# Side-chain swaps on a minibinder for a Paenibacillus methyltransferase

The starting design was an 80-residue helical minibinder, set against a class I SAM-dependent methyltransferase from Paenibacillus. Nothing was tested in the lab, so every structure and every effect on binding here is a model's prediction.

Target sequence (possibly one domain of the protein): MKYFWEGYIHPILRLLRPRHIVEIGSAQGWNTHNLLRYISFSRRRLTIIDPSPMFDVQAVQEQHGERFQPLLDISLHALPKIEQCDVVLIDGDHNWYTVYHELQLLTKIDPFPVVLFHDVEWPYARRDMYYFPETIPETFRHEYANLGVRRGHSQLTEDGMNASFCNAITEGGARNGVLTAVEDFLQQTELPLSYYHVAKQYGLGILVAGATSRQRRLIEYLNKQPSIERR

Starting binder: MEEFLKAFKKMAEAAAKAETKEEYEDVGDNFQKAAVASIEAFVEANKGDDSDDVKNTLKYMKDLATKQMSKMEDIADAMP

Predicted structure:
């Protein structure tokens, strides 16, 4: 998400003027700090959803007070607690099952929030990765290994990227990867969603319902950006 | 501190020129960004200084930025 801040995420936030932002997957907090600056001294608030953030959550809570709400849990357990939000950033577990069900849960929020996805390009667009494979029902879980990913190679390798993670052995096919989950959701949902895609640096996906005047202005803005593809 | 007060001056000048809700909202966003940057610079310049003077100044800067943002948000919300 950090690569996309100046060119994409920050401009989108300025157009939407969200009062409540939810970040799924905070990790080291690189994008979280950008969001914390965005909400500082304002009525805007940030909820993070991450079972194990790699930064001092208590220090952030003390600094930002009621503007910052950490939910230290997996997204599928925490999202039902979110009654309303304007923007969701999805950068948590990089697999079909998790992303598909995150989107299903978000359909209960009215109006449907603008959703930003990381990892809609290689390596995890069409390949599952599991932080906690035991949390994925067996019928949705691909065979996986602690072997790395390499661009241009469907087979996992020992010297590939992210070799310490649980990467699906196969690439492609049904119910495999983040972009596949977004596409499957779009095919099944009755919501009138537009999808926008940025093919740089593991990808940025944008879902917009146009449910509010600010969301419709965002659609007009996105349609004019040559680096952004409507799909 | 000088950069912090400059953010207020620039905000006041821009607010006087703003004619639409969107223009006024942009004034608020630009002020907020500048206030954050100046407060971060103050913190870095005084890193390791635990004196009451530094602590009280930082609290005053944060409180003042919060009050100004609240006022600007109220004004923008009231615009057509």
């Amino acid at each position: 998400m950090k690569y996309f801040w100046e060119g994409y995420i920050h401009p989108i936030l300025r157009l939407l003027r969200p009062r409540h932002i939810v970040e799924i997957g905070s990790a080291q907090g690189w994008n979280t700090h950008n969001l914390l600056r965005y909400i500082s001294f304002s009525r805007r608030r940030l909820t993070i959803i991450d079972p194990s953030p790699m930064f001092d959550v208590q220090a952030v809570q003390e600094q930002h007070g009621e503007r910052f709400q950490p939910l230290l849990d997996i997204s599928l357990h925490a999202l039902p607690k979110i009654e309303q939000c304007d923007v969701v950033l999805i950068d948590g577990d990089h697999n079909w099952y998790t992303v598909y069900h995150e989107l299903q849960l978000l359909t209960k929020i009215d109006p449907f929030p603008v959703v930003l996805f990381h990892d809609v390009e290689w390596p995890y667009a069409r390949r599952d990765m599991y932080y906690f494979p035991e949390t994925i029902p067996e019928t949705f879980r691909h065979e996986y290994a602690n072997l790395g990913v390499r661009r241009g190679h469907s087979q996992l390798t020992e010297d590939g990227m992210n070799a310490s993670f649980c990467n699906a052995i196969t690439e492609g096919g049904a119910r495999n990867g983040v972009l596949t989950a977004v596409e499957d959701f779009l095919q099944q949902t009755e919501l009138p969603l537009s999808y926008y895609h940025v093919a740089k640096q593991y990808g940025l996906g944008i879902l917009v319902a146009g449910a509010t005047s600010r969301q419709r202005r965002l659609i007009e803005y996105l349609n004019k950006q040559p680096s952004i593809e409507r799909r | 501190m000088e950069e912090f007060l400059k953010a207020f001056k620039k905000m006041a000048e821009a607010a006087a020129k703003a004619e639409t809700k969107e223009e006024y909202e942009d004034v608020g966003d630009n002020f907020q960004k500048a206030a954050v940057a100046s407060i971060e610079a103050f913190v870095e310049a005084n890193k390791g200084d635990d004196s009451d003077d530094v602590k009280n100044t930082l609290k005053y800067m944060k409180d003042l930025a919060t009050k100004q943002m609240s006022k600007m948000e109220d004004i923008a919300d009231a615009m057509p």

The binder laid its second and third helices on an arginine-rich surface. From helix 2, E22, E25, D26, D29 and E40 formed salt bridges with target arginines, while Q32 hydrogen-bonded to the target's backbone. From helix 3, E73 and D74 paired with target R43, and D77 with target R19. Binder V36, I39, K62, A65 and M69 gathered around the target's F41.

Each variant was built on the best design so far, the current lead, and compared with it.

## A18V

A18V was predicted to make the binder more potent than the starting design. Position 18 sat in a binder loop, and neither alanine nor valine kept up any contact with the target, so the interface offered no explanation. The swap was carried forward.

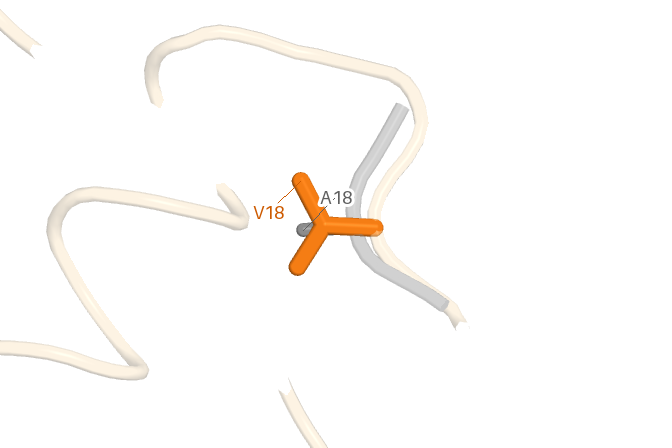
A18V, with no target residue near enough to draw; close-ups show the old side chain in gray, the new one in orange and target residues in blue. In every panel, a dashed line is a polar contact in that particular model; the discussion ignores those that don't recur across predictions.

## D29R, S70Q and E73R

When the binder took on D29R, S70Q and E73R together, its predicted engagement was badly impaired, and no reliable bound arrangement emerged. D29 had formed salt bridges with target R14, R17 and R44, while S70 and E73 had both engaged target R43. Turning acids into arginines beside target arginines plausibly replaced attraction with repulsion, but the damage could not be assigned to any one swap. All were dropped.

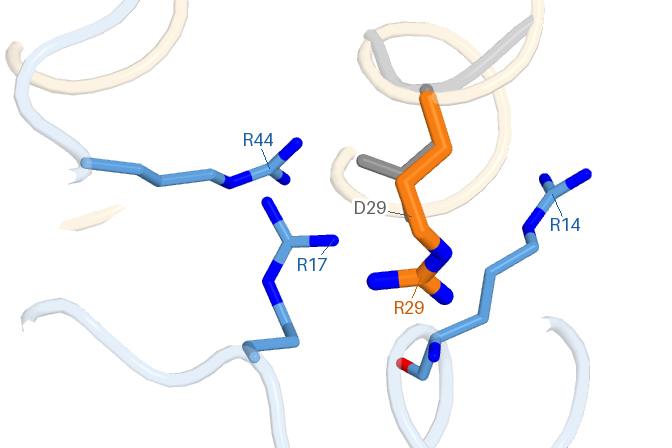
D29R, with the variant laid onto the earlier design's pose, beside target R14, R17 and R44.

## D29Q

With D29Q, the modelled hold on the target loosened. The glutamine still lay against target R14 and R17, and it hydrogen-bonded to target Y38 and the backbone of R14. However, the aspartate's salt bridges were gone, as was the one between binder D26 and target R14. Neutral hydrogen bonds apparently could not replace a negative charge among these arginines, and D29 stayed.

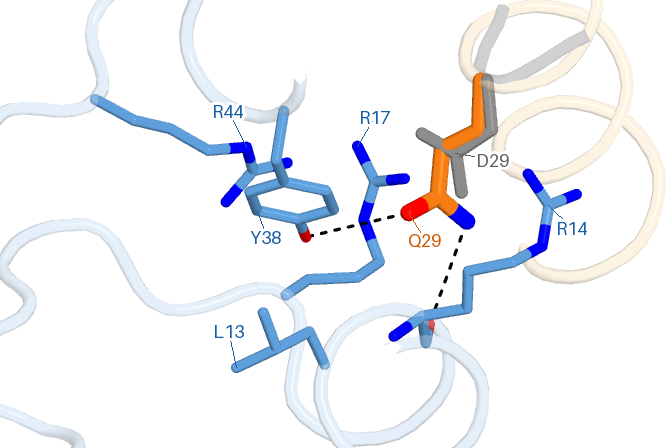
D29Q with target L13, R14, R17, Y38 and R44.

## E73S

At a glance, E73S seemed to hurt predicted binding. On helix 3, the glutamate had rested against target S42 and R43, forming a salt bridge with R43 and a hydrogen bond to its backbone. Serine only grazed R43, probably lacking both the reach and the charge for that job. The current lead kept E73.

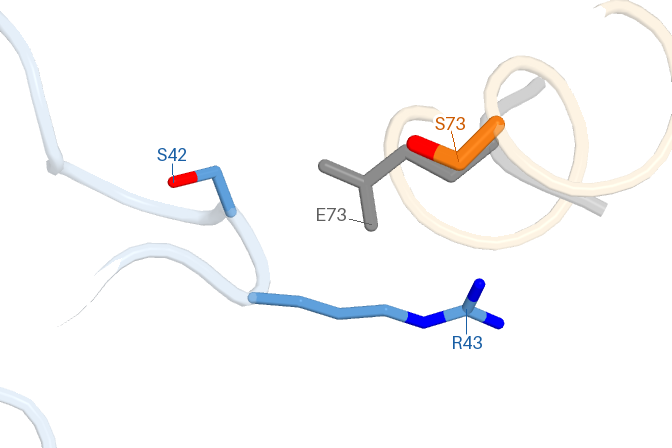
E73S with target S42 and R43.

## E73L

What E73L did, basically, was sharply reduce predicted binding. The model could not place this variant with any confidence, so there were no new contacts to inspect. Leucine has roughly glutamate's bulk, but its side chain can make neither a salt bridge nor a hydrogen bond. Together with the serine result, this suggested that the carboxylate was what mattered. The swap was discarded.

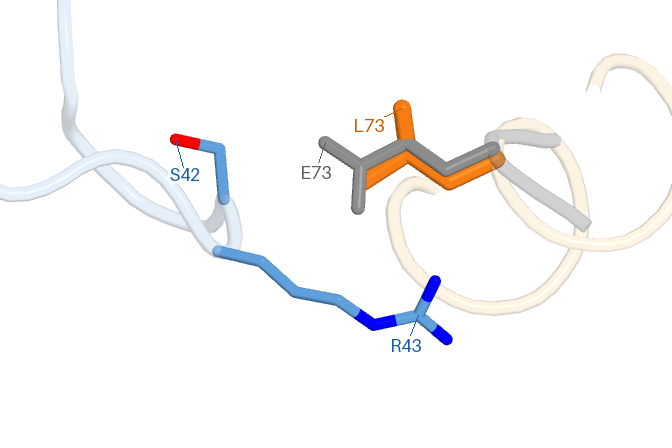
E73L with target S42 and R43.

## K33E

K33E was predicted to make the binder far more potent than the current lead. The lysine on helix 2 had made no lasting contact with the target, whereas glutamate formed a salt bridge with target R14 and a hydrogen bond to target H10. The reversal likely helped both by removing a positive charge near a positive surface and by adding an attractive one. The current lead now carried A18V and K33E.

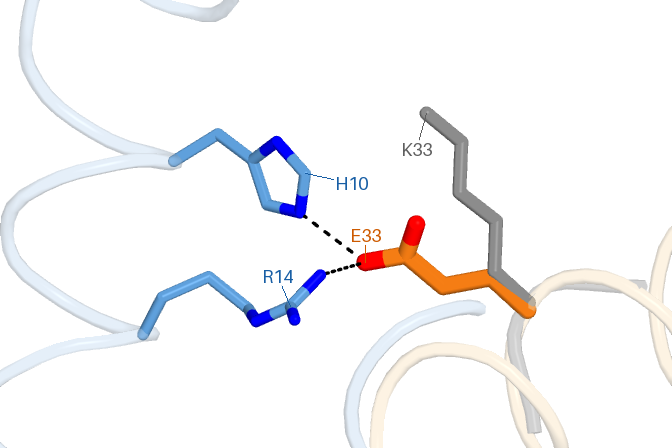
K33E with target H10 and R14.

## S70N

When the binder took on S70N, its expected engagement was essentially preserved. Serine had hydrogen-bonded to target R43, and asparagine leaned against that residue instead. One modest contact seemed to have been traded for another, and the current lead kept its serine.

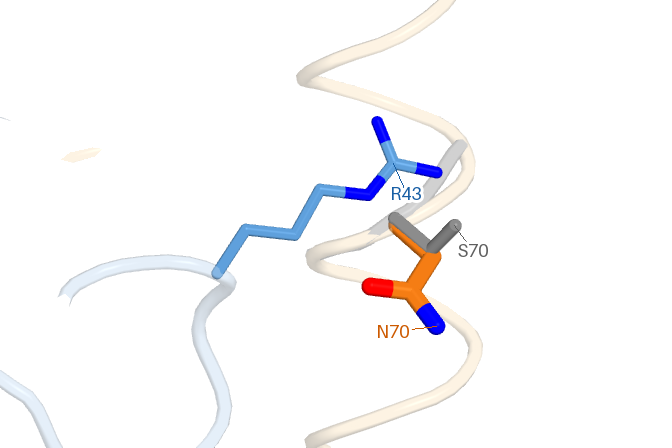
S70N with target R43.

## N30E

With N30E, the computed hold loosened drastically. The asparagine on helix 2 had hydrogen-bonded to target R14, but glutamate hardly reached it. Salt bridges also disappeared from binder E22 to target R217, E25 to R17 and D26 to R14. Binder E25 gained a backbone hydrogen bond with target R17, and binder D77 a salt bridge with target R43.

An acid next to an arginine looks attractive, but binder D26, D29 and E33 already surrounded R14. Another may have crowded the negative charges and upset the network. N30 was retained.

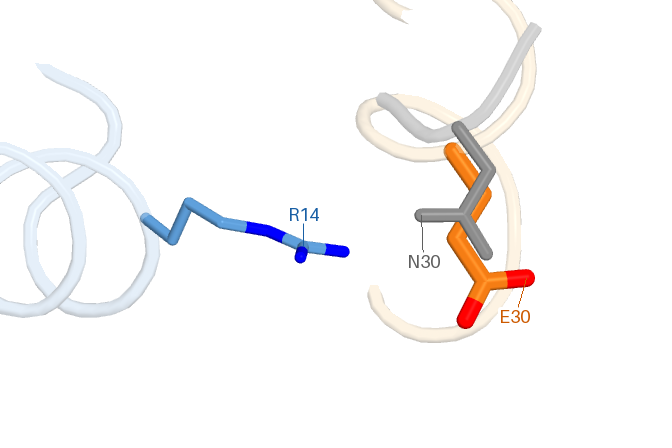
N30E with target R14.

## E33D

On a quick look, E33D seemed to hurt modelled binding. Aspartate kept the salt bridge with target R14 but lost the hydrogen bond to target H10, although binder Q32 picked up one to target R44. With the charge unchanged, the likely problem was reach, since aspartate is one methylene shorter. E33 stayed.

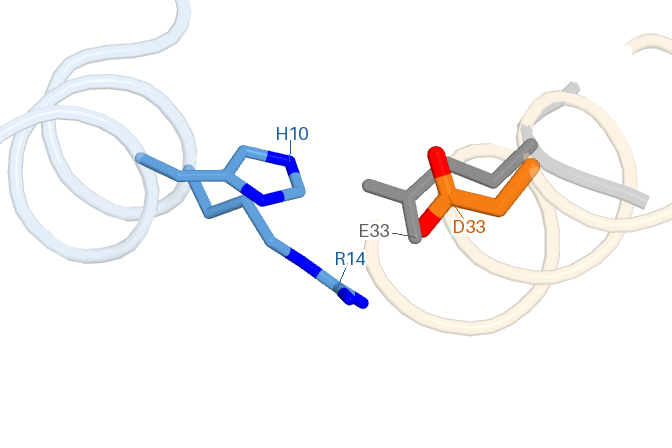
E33D with target H10 and R14.

## Q32N

The net effect of Q32N was to reduce predicted binding. Glutamine had hydrogen-bonded to the backbone of target R37, Y38 and S40, where a helix runs into a loop. The shorter asparagine held Y38 and S40 but missed R37, while binder A35 came to rest on target F41. Backbone groups have little freedom to move toward a partner, which may be why length mattered. The swap was not kept.

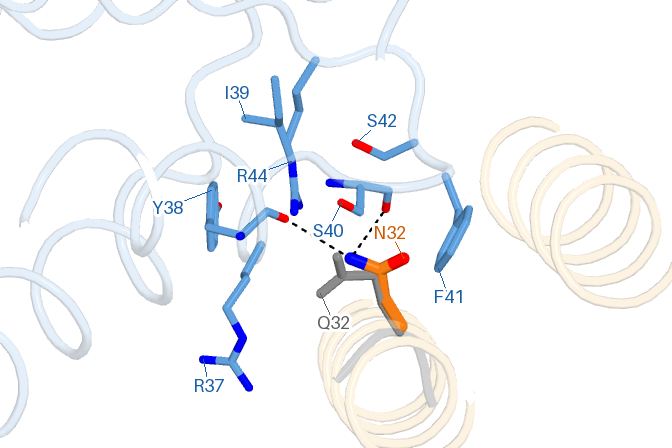
Q32N with target R37, Y38, I39, S40, F41, S42 and R44.

## A37N

A37N was predicted to leave the binder about as potent as the current lead. The helix 2 alanine had no stable contact, and asparagine added a hydrogen bond to the target's R37. Such a bond may gain little if it merely replaces bonds to water. The alanine remained.

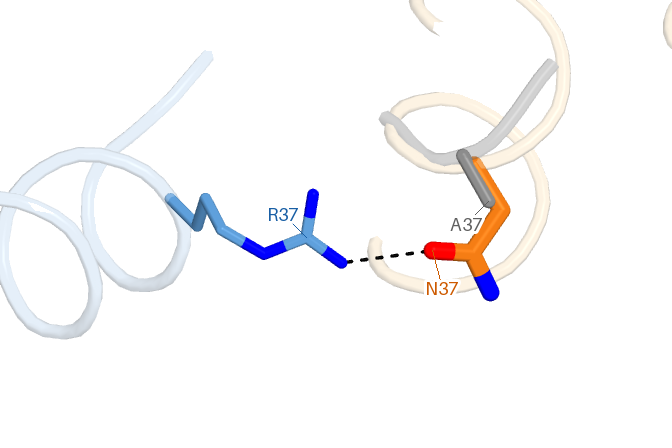
Binder swap A37N with the target's R37.

## V36R

Once the binder took on V36R, its expected engagement was severely impaired. Valine had nestled against target R37 and F41. Arginine still touched both and even hydrogen-bonded to the backbone of R37, but it brought its positive charge close to that residue's own. Binder Q32 lost its bond to the same backbone, and binder E40 no longer lay against R37. Repulsion and extra bulk were the probable causes, and V36 stayed.

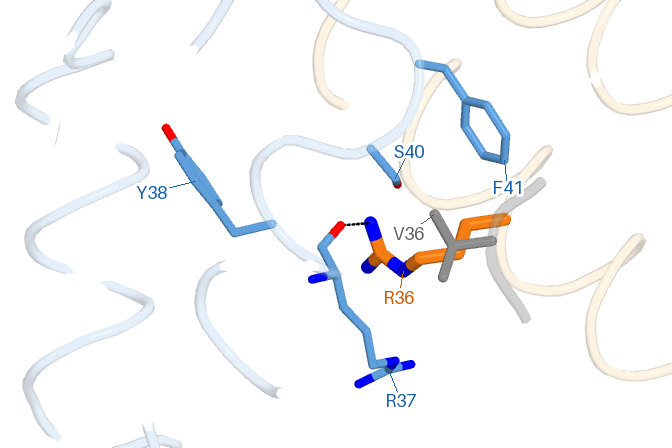
V36R with target R37, Y38, S40 and F41.

## E22W

With E22W, the modelled hold was about unchanged. Glutamate, early in helix 2, had lain against target R217 and formed a salt bridge with it. Tryptophan spread across target L15, R17 and R217, and binder D26 gained a salt bridge with R17. These additions may have offset the lost charge pair. The current lead kept E22.

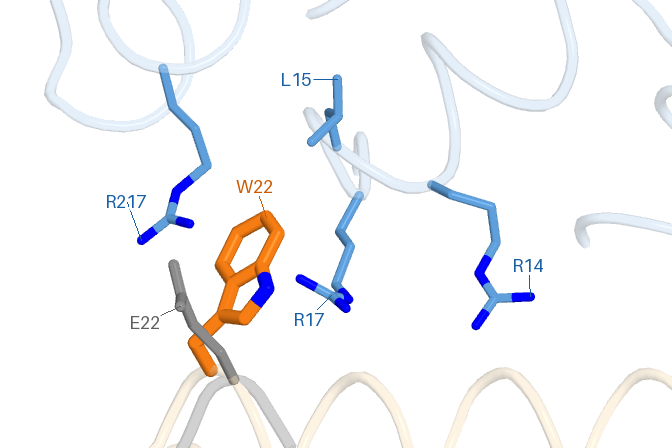
E22W with target R14, L15, R17 and R217.

## E33Y

At first pass, E33Y seemed to hurt predicted binding. Tyrosine rested on target H10 but gave up both the hydrogen bond to it and the salt bridge with target R14. Aspartate had offered charge without reach, and tyrosine offered reach without charge, so the position apparently wanted both. E33 was retained.

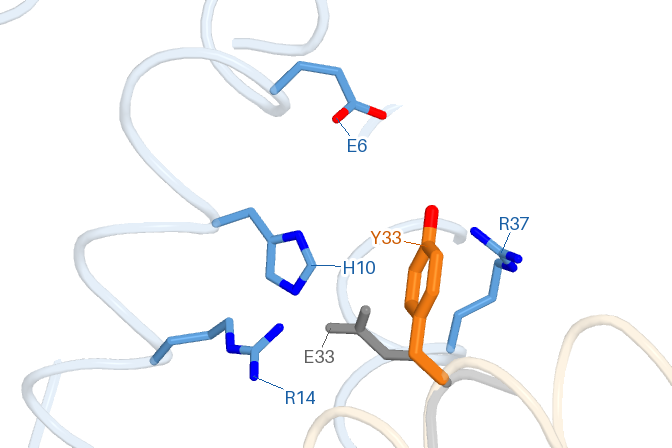
E33Y with target E6, H10, R14 and R37.

## E25R, G28I and S70N

What E25R, G28I and S70N did together was boost predicted binding. Binder E25 had formed salt bridges with target R17 and R214. The new arginine still lay on R17 but put like charges close to both. G28 had made no consistent contact, and isoleucine only brushed target R17. N70 both hydrogen-bonded to target R43 and leaned on it. Elsewhere, binder E22 gained a salt bridge with target R214, and binder E73 gained one with R17 while ceasing to rest on R43.

The contacts did not clearly explain the gain. The rearranged salt bridges may have contributed, as may replacing a flexible glycine within helix 2. S70N alone had been neutral and the other swaps were never isolated, so none could take the credit. All three joined the current lead.

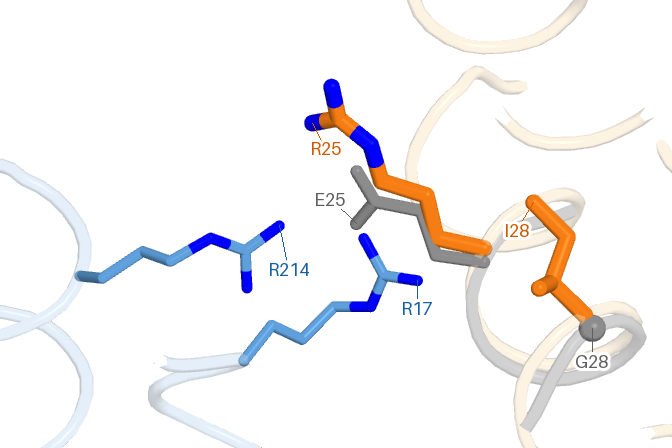
E25R and G28I with target R17 and R214.

## D29F

D29F was predicted to make the binder much less potent than the current lead. The ring lay against target R14, R17 and Y38, but the aspartate's salt bridges vanished. Binder E22 also lost target R214, N30 lost R14, and Q32 lost the backbone of R37, although binder E73 gained a salt bridge with target R44. As with glutamine, touching the arginines seemed a poor substitute for balancing their charge. D29 stayed.

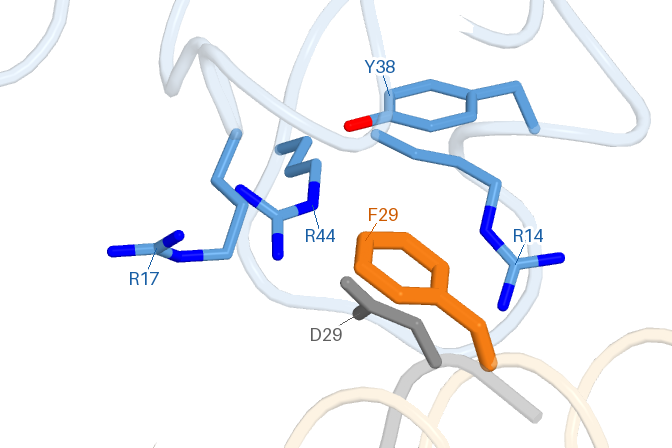
D29F with target R14, R17, Y38 and R44.

## E22P

When the binder took on E22P, its computed engagement was greatly impaired. Glutamate had been pairing with target R214 and R217, whereas proline made no sustained contact. Binder E73 switched its salt bridge from target R17 to R43, and binder E40 stopped resting on target R37. Tryptophan had been tolerated here on an earlier lead, so lost charge was probably not the whole story. Proline supplied no replacement contacts and may have disturbed the helix. It was dropped.

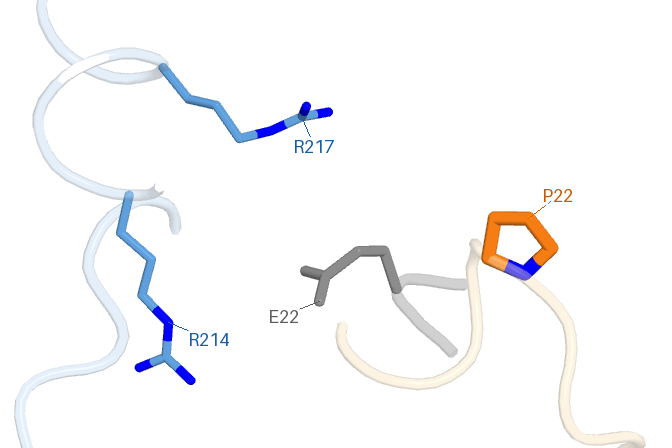
E22P with target R214 and R217.

## The final design

The best design overall carried A18V, E25R, G28I, K33E and S70N. It was predicted to bind far better than the start, and its interface was modelled with confidence.

Final binder: MEEFLKAFKKMAEAAAKVETKEEYRDVIDNFQEAAVASIEAFVEANKGDDSDDVKNTLKYMKDLATKQMNKMEDIADAMP

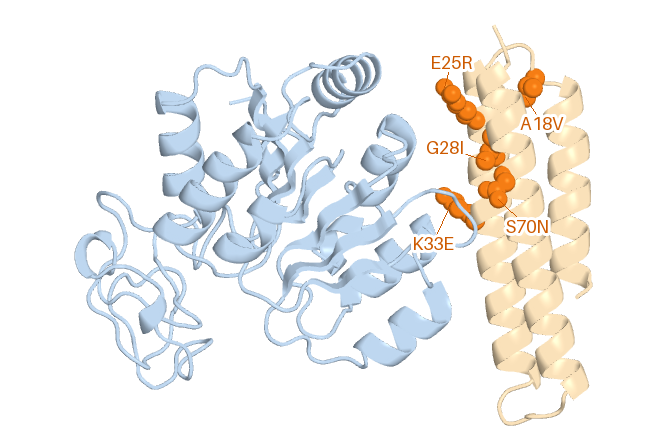
The whole final complex, with the target in pale blue, the binder in pale orange and the side chains that differ from the start as orange spheres.

## What this target wants from a binder

The predictions favored precisely placed acids. On the binder, that meant aspartate at 29 among target R14, R17 and R44, glutamate at 33 spanning target H10 and R14, and glutamate at 73 within reach of target R43 or R17. Binder D26, E40 and D74 also made salt bridges, though they were never varied. Position 22 accepted glutamate or a broad aromatic ring.

Neutral side chains mattered too. The predictions favored asparagine at binder position 30 beside target R14, glutamine at 32 to reach the target's backbone, and a compact valine at 36 within the cluster around target F41.

They argued against removing the acid at binder position 29 or 73, shortening 32 or 33, adding an acid at 30, and placing arginine at 36 or proline at 22. Charge alone was an incomplete guide, since arginine at binder position 25 was tolerated alongside other swaps. Overall, the predictions favored side chains whose charge and length fitted their target partners without disturbing neighboring contacts.